# Designing a minibinder against a globin-sensor domain protein

The target was a globin-sensor domain-containing protein from a Hyphomicrobiales bacterium.

Target sequence: MNATARNLLNHHEAFVDLTASDKAAAEVAWTIIGPQLPKVIDAFYEHLARIRQDRQLIGIDVEALKKKQFAYWEMMFAGNLKGVFEAQSKHIVAKHKARDIRLSTYLGSYGWYGIRFMAMIEGAEIPEGMTASSIMAAIHKLIVLDMMVASDAYDNFTLL

Starting binder sequence: SLKEELSRRFGEFMSDDGRRHQDSLPDGDLELQAIILQSLLVNVADSPKGTDEQIAAGIAILRAVKPLLPKETADQVERTIRFLRNR

The two are predicted to dock like this:
């Protein structure tokens, strides 16, 4: 990752105030979310079909895509933000734009997942020294950071 | 080269279909071009103004480019062609 890309990532981390405490909370969040995430991902694609937003999936091996989505969320909750930045700027956004997926739709998907992640935390047993609200805040910061990275990639990507 | 020729054929197809040029076609990236063409052909198939000749022409380009694509995208292309032919 070059110096310009590192500066941009540092800016986003500072903007959302992502602290070491938030990163620790994200690891705890993953222990709660990770086991249930395959079902959430399945539900996401069922939701797209229900609202007739699944035409962009024609030709796609959806089961392979679900595995990629799982790995992506795992990387984010593990705090591998360099990997998140590289995946978004080099691959994910380019392919979304190529399938004519609007940035607004892409960002809406984060909202859909975020609500479900928050519900999982609210229903879970929380380790001593943390609160459900502190874990939810960490999740929110990570999602917003990822949305900022994706938005930058949408602005900078040229199909021609 | 073969890649340059296929990119040119893709650009000609996009122009004939009336699609806006720059925002839809990454120069020199056959994989992204193939993804864009797949999306375009699905839209053409859904359009009342879309013709079987447009679909056939697009499929021909996808078939020509398929051997040059990464496996995942080549498989994607094959599934899209199957969908278009069975519509």
């Amino acid at each position: 990752m070059n110096a310009t890309a590192r500066n941009l990532l540092n800016h986003h981390e500072a903007f959302v105030d992502l602290t070491a405490s938030d990163k620790a909370a994200a690891e705890v969040a993953w222990t709660i979310i990770g086991p249930q995430l395959p079902k959430v991902i399945d539900a996401f694609y069922e939701h797209l079909a229900r609202i007739r937003q699944d035409r962009q999936l024609i030709g796609i091996d959806v089961e392979a895509l679900k595995k990629k989505q799982f790995a992506y969320w795992e990387m984010m909750f593990a705090g591998n933000l360099k990997g998140v930045f590289e995946a978004q700027s080099k691959h994910i956004v380019a392919k979304h734009k190529a399938r004519d997926i609007r940035l607004s739709t892409y960002l809406g998907s984060y909202g859909w997942y975020g609500i479900r992640f928050m519900a999982m935390i609210e229903g879970a047993e929380i380790p001593e020294g943390m609160t459900a609200s502190s874990i939810m805040a960490a999740i929110h910061k990570l999602i917003v950071l990822d949305m900022m990275v994706a938005s930058d990639a949408y602005d900078n990507f040229t199909l021609l | 080269s073969l890649k340059e020729e296929l990119s040119r054929r893709f650009g000609e197809f996009m122009s004939d279909d009336g699609r806006r040029h720059q925002d839809s076609l990454p120069d020199g990236d056959l994989e992204l071009q193939a993804i864009i063409l797949q999306s375009l052909l699905v839209n053409v198939a859904d359009s009342p103004k879309g013709t079987d000749e447009q679909i056939a022409a697009g499929i021909a380009i996808l078939r020509a480019v398929k051997p040059l694509l990464p496996k995942e995208t080549a498989d994607q292309v094959e599934r899209t062609i199957r969908f278009l032919r069975n519509r």

All structures and binding outcomes here were computational predictions, and none was measured.

## Polar contacts on helices 3 and 5

The starting binder was the initial baseline, and the first design added Leu25Asn + Asp46Glu. Binder Leu25, in a loop, had no steady target contact, while Asp46 on helix 3 formed a salt bridge with target Arg55. The design scored below the baseline. It could not be placed reliably on the target, so the cause remained unclear.

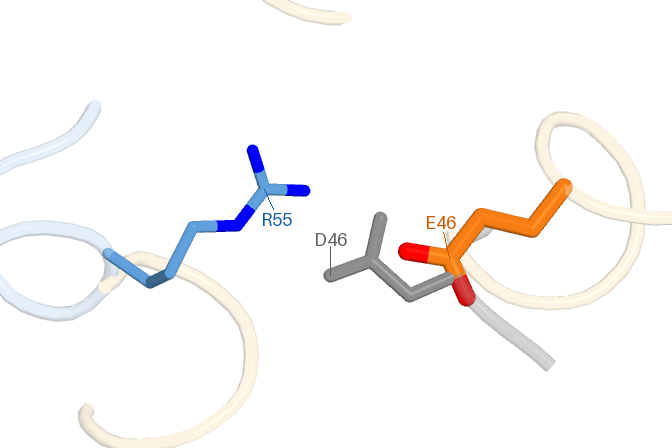
Asp46Glu near target Arg55, laid onto the earlier pose, with the old side chain gray, the new one orange and target residues blue. These views use one predicted model apiece and draw its polar contacts as dashes; the discussion ignores those that don't recur across predictions.

Glu31Pro + Glu72Lys replaced acids on binder helices 3 and 5 that paired with target Lys95 and Lys68, respectively. This design also scored below the baseline, and its position was uncertain. Proline can disrupt a helix and a lysine could repel target Lys68, so either substitution might have been responsible.

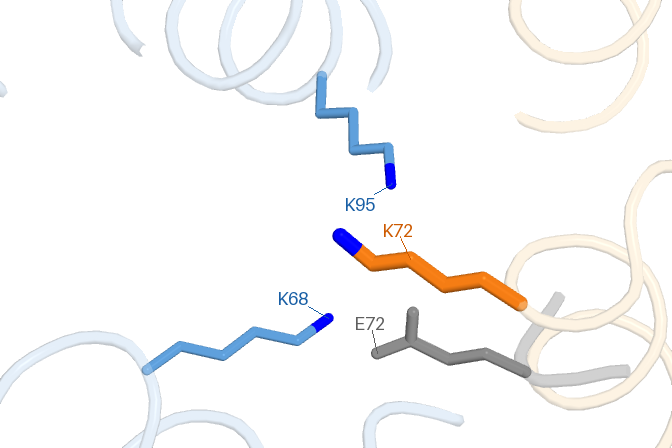
Glu72Lys, laid onto the earlier pose, with target Lys68 and Lys95.

Arg79Gln changed a helix 5 residue that hydrogen-bonded to the backbone of target Gly59 and lay against Gly59 and Asp61. The score fell below the baseline, again without a dependable pose. Glutamine is shorter and uncharged, and may have been a poorer partner for a loop offering backbone oxygen and an acid.

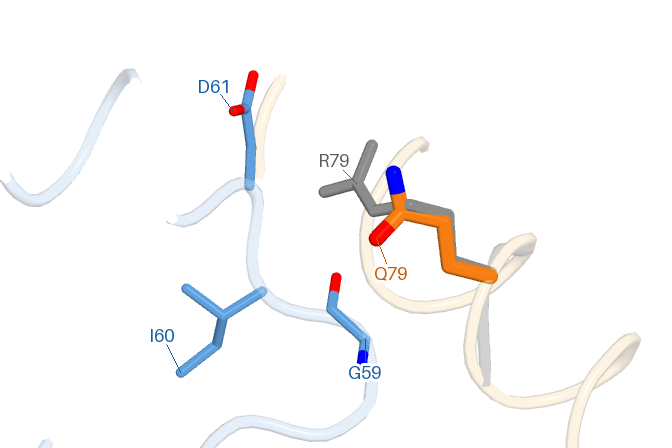
Arg79Gln, laid onto the earlier pose, with target Gly59, Ile60 and Asp61.

## Around target Ala98 and Asp100

In His21Phe + Ser39Asp, the old histidine on helix 2 had no consistent partner, and the serine on helix 3 rested on target Arg99. The pair scored far above the baseline and was kept. The binder shifted, and its Phe21 settled against target Ala94, Lys97, Ala98 and Phe157. Asp39 still touched Arg99 but sat near the like charge of target Asp100. Binder Ser15 and Asn43 gained hydrogen bonds to target Asp100 and Arg55, respectively. Covering a nonpolar patch with a ring plausibly helped, though neither substitution was tested alone.

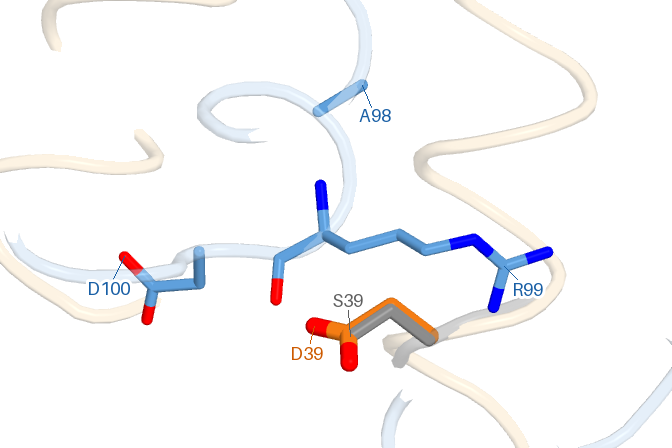
Ser39Asp with target Ala98, Arg99 and Asp100.

Asn43Lys then replaced the helix 3 residue that had just gained the hydrogen bond to target Arg55. It scored above the baseline and was carried forward. Lys43 formed a salt bridge with target Asp100 instead. The positive charge probably suited a spot where binder Asp39 and target Asp100 crowded together.

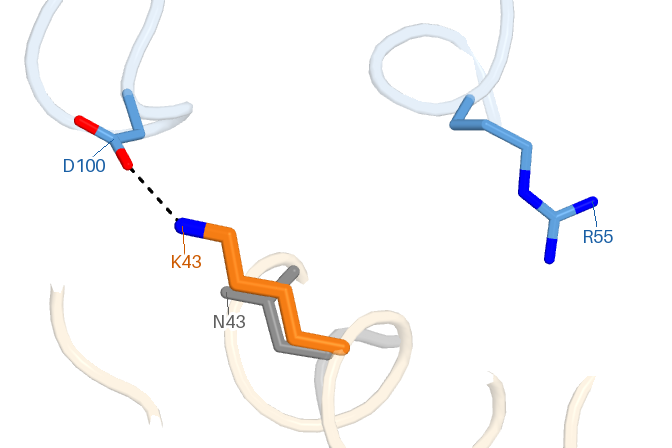
Asn43Lys with target Arg55 and Asp100.

## Target Lys95 and the loop at Ile58

Glu31Arg + Phe83Met altered the binder's salt-bridge partner for target Lys95 and the helix 5 ring that leaned on target Ile58. The result scored far below the baseline, with no trustworthy pose. Repulsion between Arg31 and target Lys95 was one possible cause, but the loss of the ring could not be excluded.

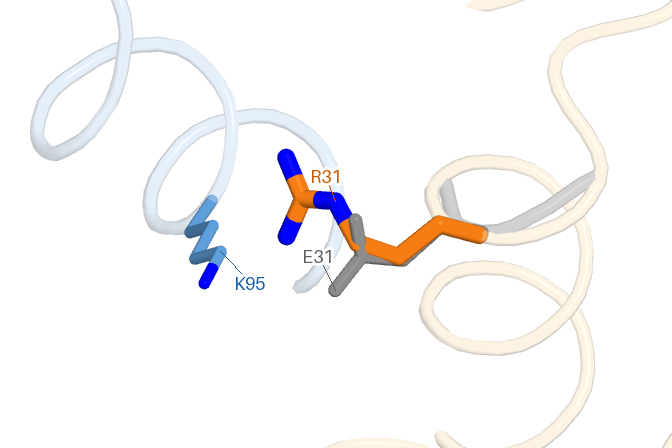
Glu31Arg, laid onto the earlier pose, with target Lys95.

Arg79Met + Phe83Val changed the binder residues contacting target Gly59 and Asp61, and Ile58, respectively. This one scored below the baseline. Val83 still reached Ile58, but Met79 only lay against Gly59, without the hydrogen bond or the Asp61 contact. Target Arg55 also switched its salt bridge from binder Asp46 to Asp39 and came close to binder Lys43. As with glutamine, losing arginine's polar tip was a plausible cost, although valine may have contributed.

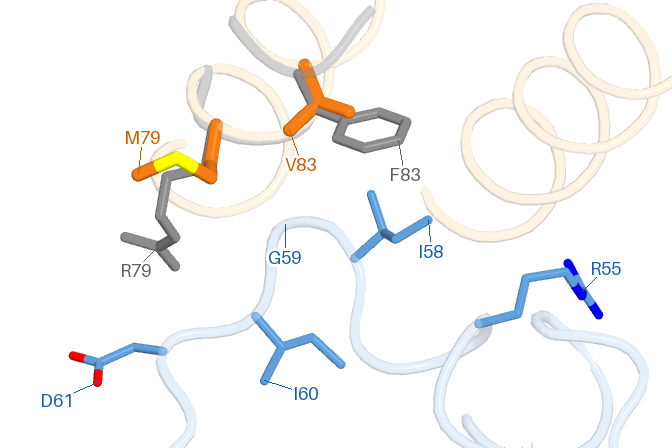
Arg79Met + Phe83Val with target Arg55, Ile58, Gly59, Ile60 and Asp61.

## The face of helix 2

Gly18Gln + Asp29Asn replaced a helix 2 glycine that only grazed target Asp100 and a loop aspartate with no stable contact. Scoring above the baseline, this design took its place. Gln18 hydrogen-bonded to the backbone of target Ala98 and rested on Asp100, while Asn29 stayed out of contact. The new contacts made Gln18 the likelier contributor, and glutamine also favors a helix more than glycine does. The salt bridge from binder Glu31 to target Lys95 disappeared, suggesting that it was dispensable.

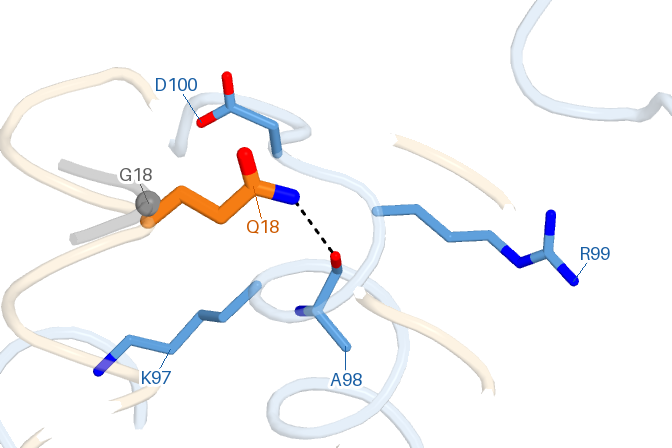
Gly18Gln with target Lys97, Ala98, Arg99 and Asp100.

Gln18Leu + Phe21Arg exchanged that glutamine, along with the ring lying on target Ala94, Lys97 and Ala98. The design scored far below the baseline. Leu18 touched target Asp100, but its side chain could not hydrogen-bond. Arg21 left the alanines, contacting target Lys97 and Tyr154, forming a salt bridge with Asp100 and bonding to the Ile101 backbone. These new polar contacts apparently could not make up for the lost packing and hydrogen bond.

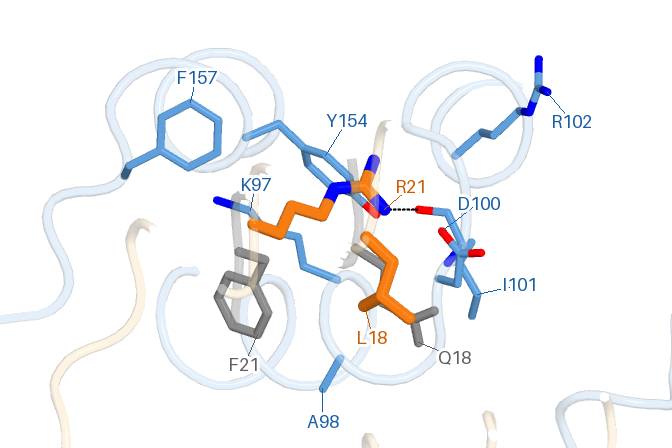
Gln18Leu + Phe21Arg with target Lys97, Ala98, Asp100, Ile101, Arg102, Tyr154 and Phe157.

## Partners of target Arg99 and its neighbors

Gln76Glu + Phe83His involved two helix 5 residues: the glutamine touched target Gly59 and hydrogen-bonded to Arg99, and the ring met target Ile58. The design scored about level with the baseline, which stayed in place. Glu76 formed a salt bridge with Arg99 and contacted Gly59 and Ile60, while His83 remained on Ile58. Each new side chain seemed to do much the same job as the old one.

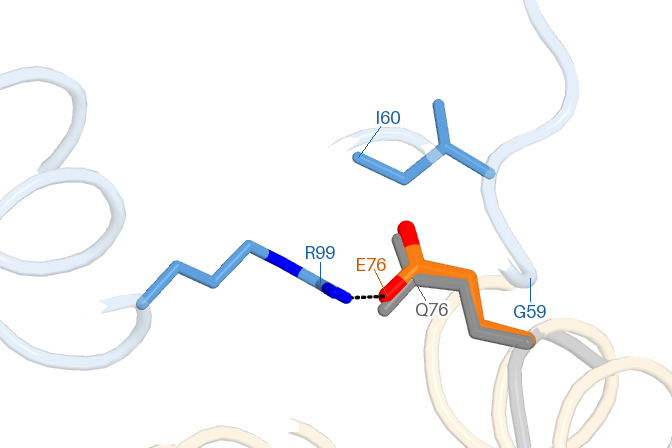
Gln76Glu with target Gly59, Ile60 and Arg99.

Ala64Glu + Gln76Glu paired the same glutamine substitution with one at a helix 4 alanine that had no regular target contact. Again the score roughly matched the baseline, and neither was kept. Binder Glu64 found no partner, and Glu76 bridged to target Arg99 as before. Turning this hydrogen bond into a salt bridge seemed to add little, perhaps because charged groups are costly to pull out of water.

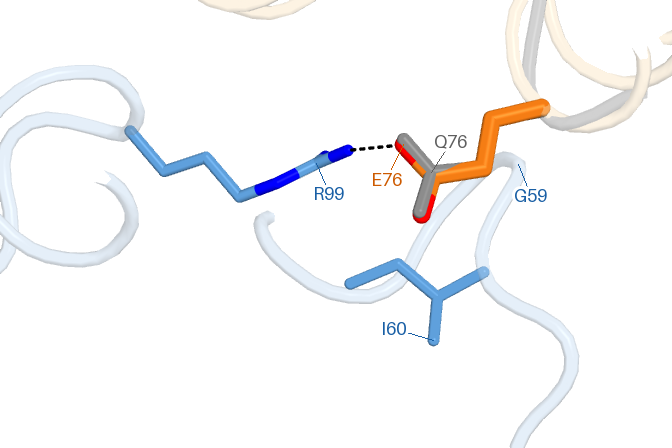
Gln76Glu, from the design that also carried Ala64Glu, with target Gly59, Ile60 and Arg99.

Lys43Gln replaced the binder lysine paired with target Asp100. It scored below the baseline. Gln43 held no steady contact. Since lysine had now outscored both asparagine and glutamine, its charge and reach probably mattered more than polarity alone.

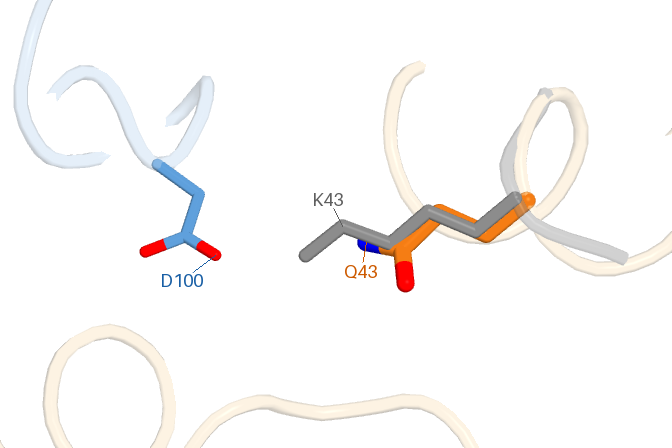
Lys43Gln with target Asp100.

Phe21Thr + Ile36Val shrank the binder ring on target Ala94, Lys97 and Ala98, and a helix 3 side chain that also touched Ala98. The score landed far below the baseline. Val36 kept its contact, but Thr21 reached only Lys97. Binder Gln18 lost its backbone hydrogen bond, and binder Asp17 came near the like charge of target Asp100. As with arginine at position 21, uncovering the alanines was a likely cost, though valine's share was unknown.

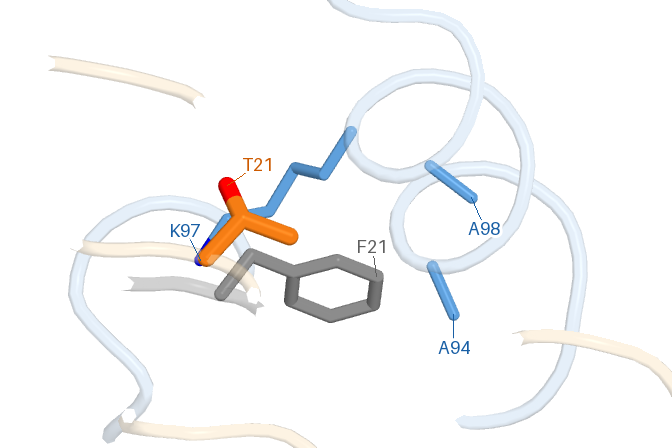
Phe21Thr with target Ala94, Lys97 and Ala98.

## Beside target Arg55 and Ile58

Phe83His, now on its own, swapped the binder ring resting on target Ile58. It scored about the same as the baseline and was not retained. His83 preserved the contact, suggesting that a smaller, more polar ring was enough here.

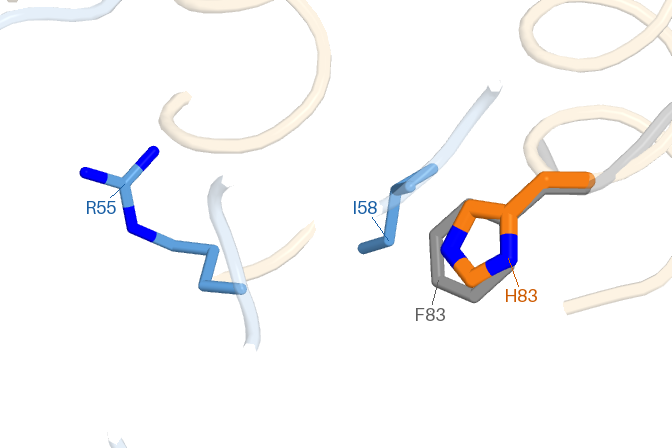
Phe83His with target Arg55 and Ile58.

Asp46Arg reversed the charge of the binder residue paired with target Arg55. The score stayed roughly even with the baseline, so Asp46 remained. Arg46 only brushed target Arg55 and Ile58, while binder Asp39 took over the salt bridge and Val42 rested on Arg55. That handover may have cushioned the change, even with binder Lys43 close to Arg55.

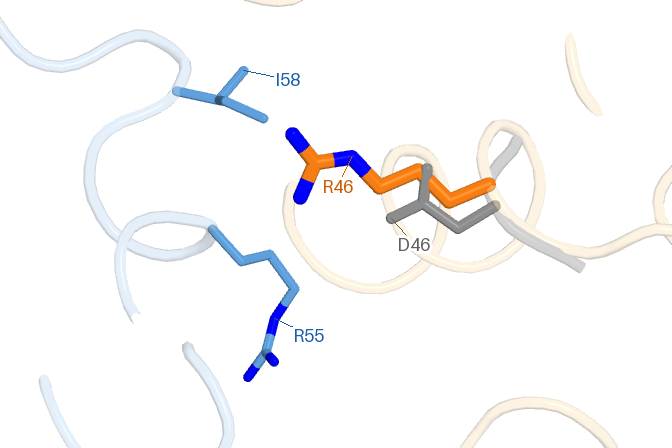
Asp46Arg with target Arg55 and Ile58.

## The target loops at Arg102 and Gly59

Asp17Tyr replaced a helix 2 acid that formed a salt bridge with target Arg102. This single substitution scored far below the baseline. Tyr17 found no lasting contact, and the binder shifted. Its Ser15 and Gln18 lost their hold on target Asp100, and Gln18 also let go of the Ala98 backbone. New contacts from binder Leu32 and Gln33 to target Phe157 and Leu160 did not compensate. Asp17 probably held the neighboring hydrogen bonds in register.

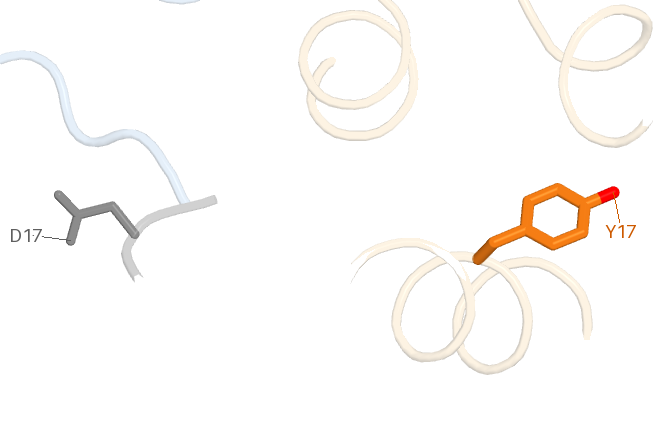
Asp17Tyr, with the old binder laid onto the new pose and no target residue close enough to be drawn.

Ser15Asn + Arg79Tyr changed a binder loop serine hydrogen-bonded to target Asp100 and the arginine on target Gly59 and Asp61. The pair scored below the baseline. Asn15 kept the hydrogen bond, whereas Tyr79 lay across target Gly59, Ile60 and Asp61 without bonding to the Gly59 backbone. Binder Gln76 also traded its hydrogen bond to target Arg99 for one to the Asp61 backbone. Position 79 was the likelier cause, in line with its other replacements.

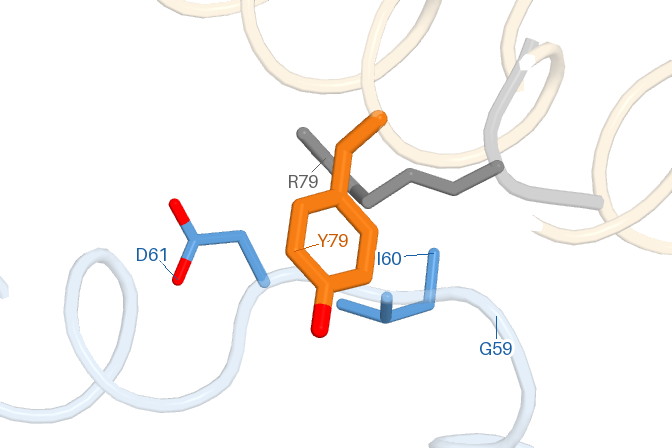
Arg79Tyr with target Gly59, Ile60 and Asp61.

## What the predictions favor

The best design carried Gly18Gln + His21Phe + Asp29Asn + Ser39Asp + Asn43Lys. It scored far above the starting binder, and its interface was predicted with confidence.

Final binder sequence: SLKEELSRRFGEFMSDDQRRFQDSLPDGNLELQAIILQDLLVKVADSPKGTDEQIAAGIAILRAVKPLLPKETADQVERTIRFLRNR

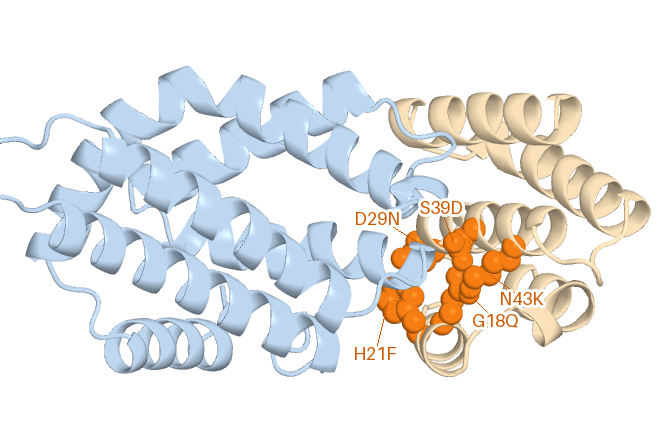
The whole final complex, with the target pale blue, the binder pale orange and side chains that differ from the start as orange spheres.

The predictions favored nonpolar cover over target Ala94 and Ala98, supplied by binder Phe21 alongside Leu32, Ile35 and Ile36. Designs with a small or charged residue at position 21 scored far lower, though each carried a second substitution.

Around that patch, the clearest preferences came from single substitutions: an acid at binder position 17 for target Arg102, lysine at 43 for target Asp100, and arginine at 79 for the Gly59 loop. Glutamine at 18, bonding to the target Ala98 backbone, had support only from paired changes. Binder positions 46, 76 and 83 were more forgiving, accepting arginine, glutamate and histidine, respectively, without a gain.

The modelled results argued against uncovering the target's alanines, removing the charges at binder positions 17, 43 and 79 and, more tentatively, placing positive charges opposite target Lys68 or Lys95.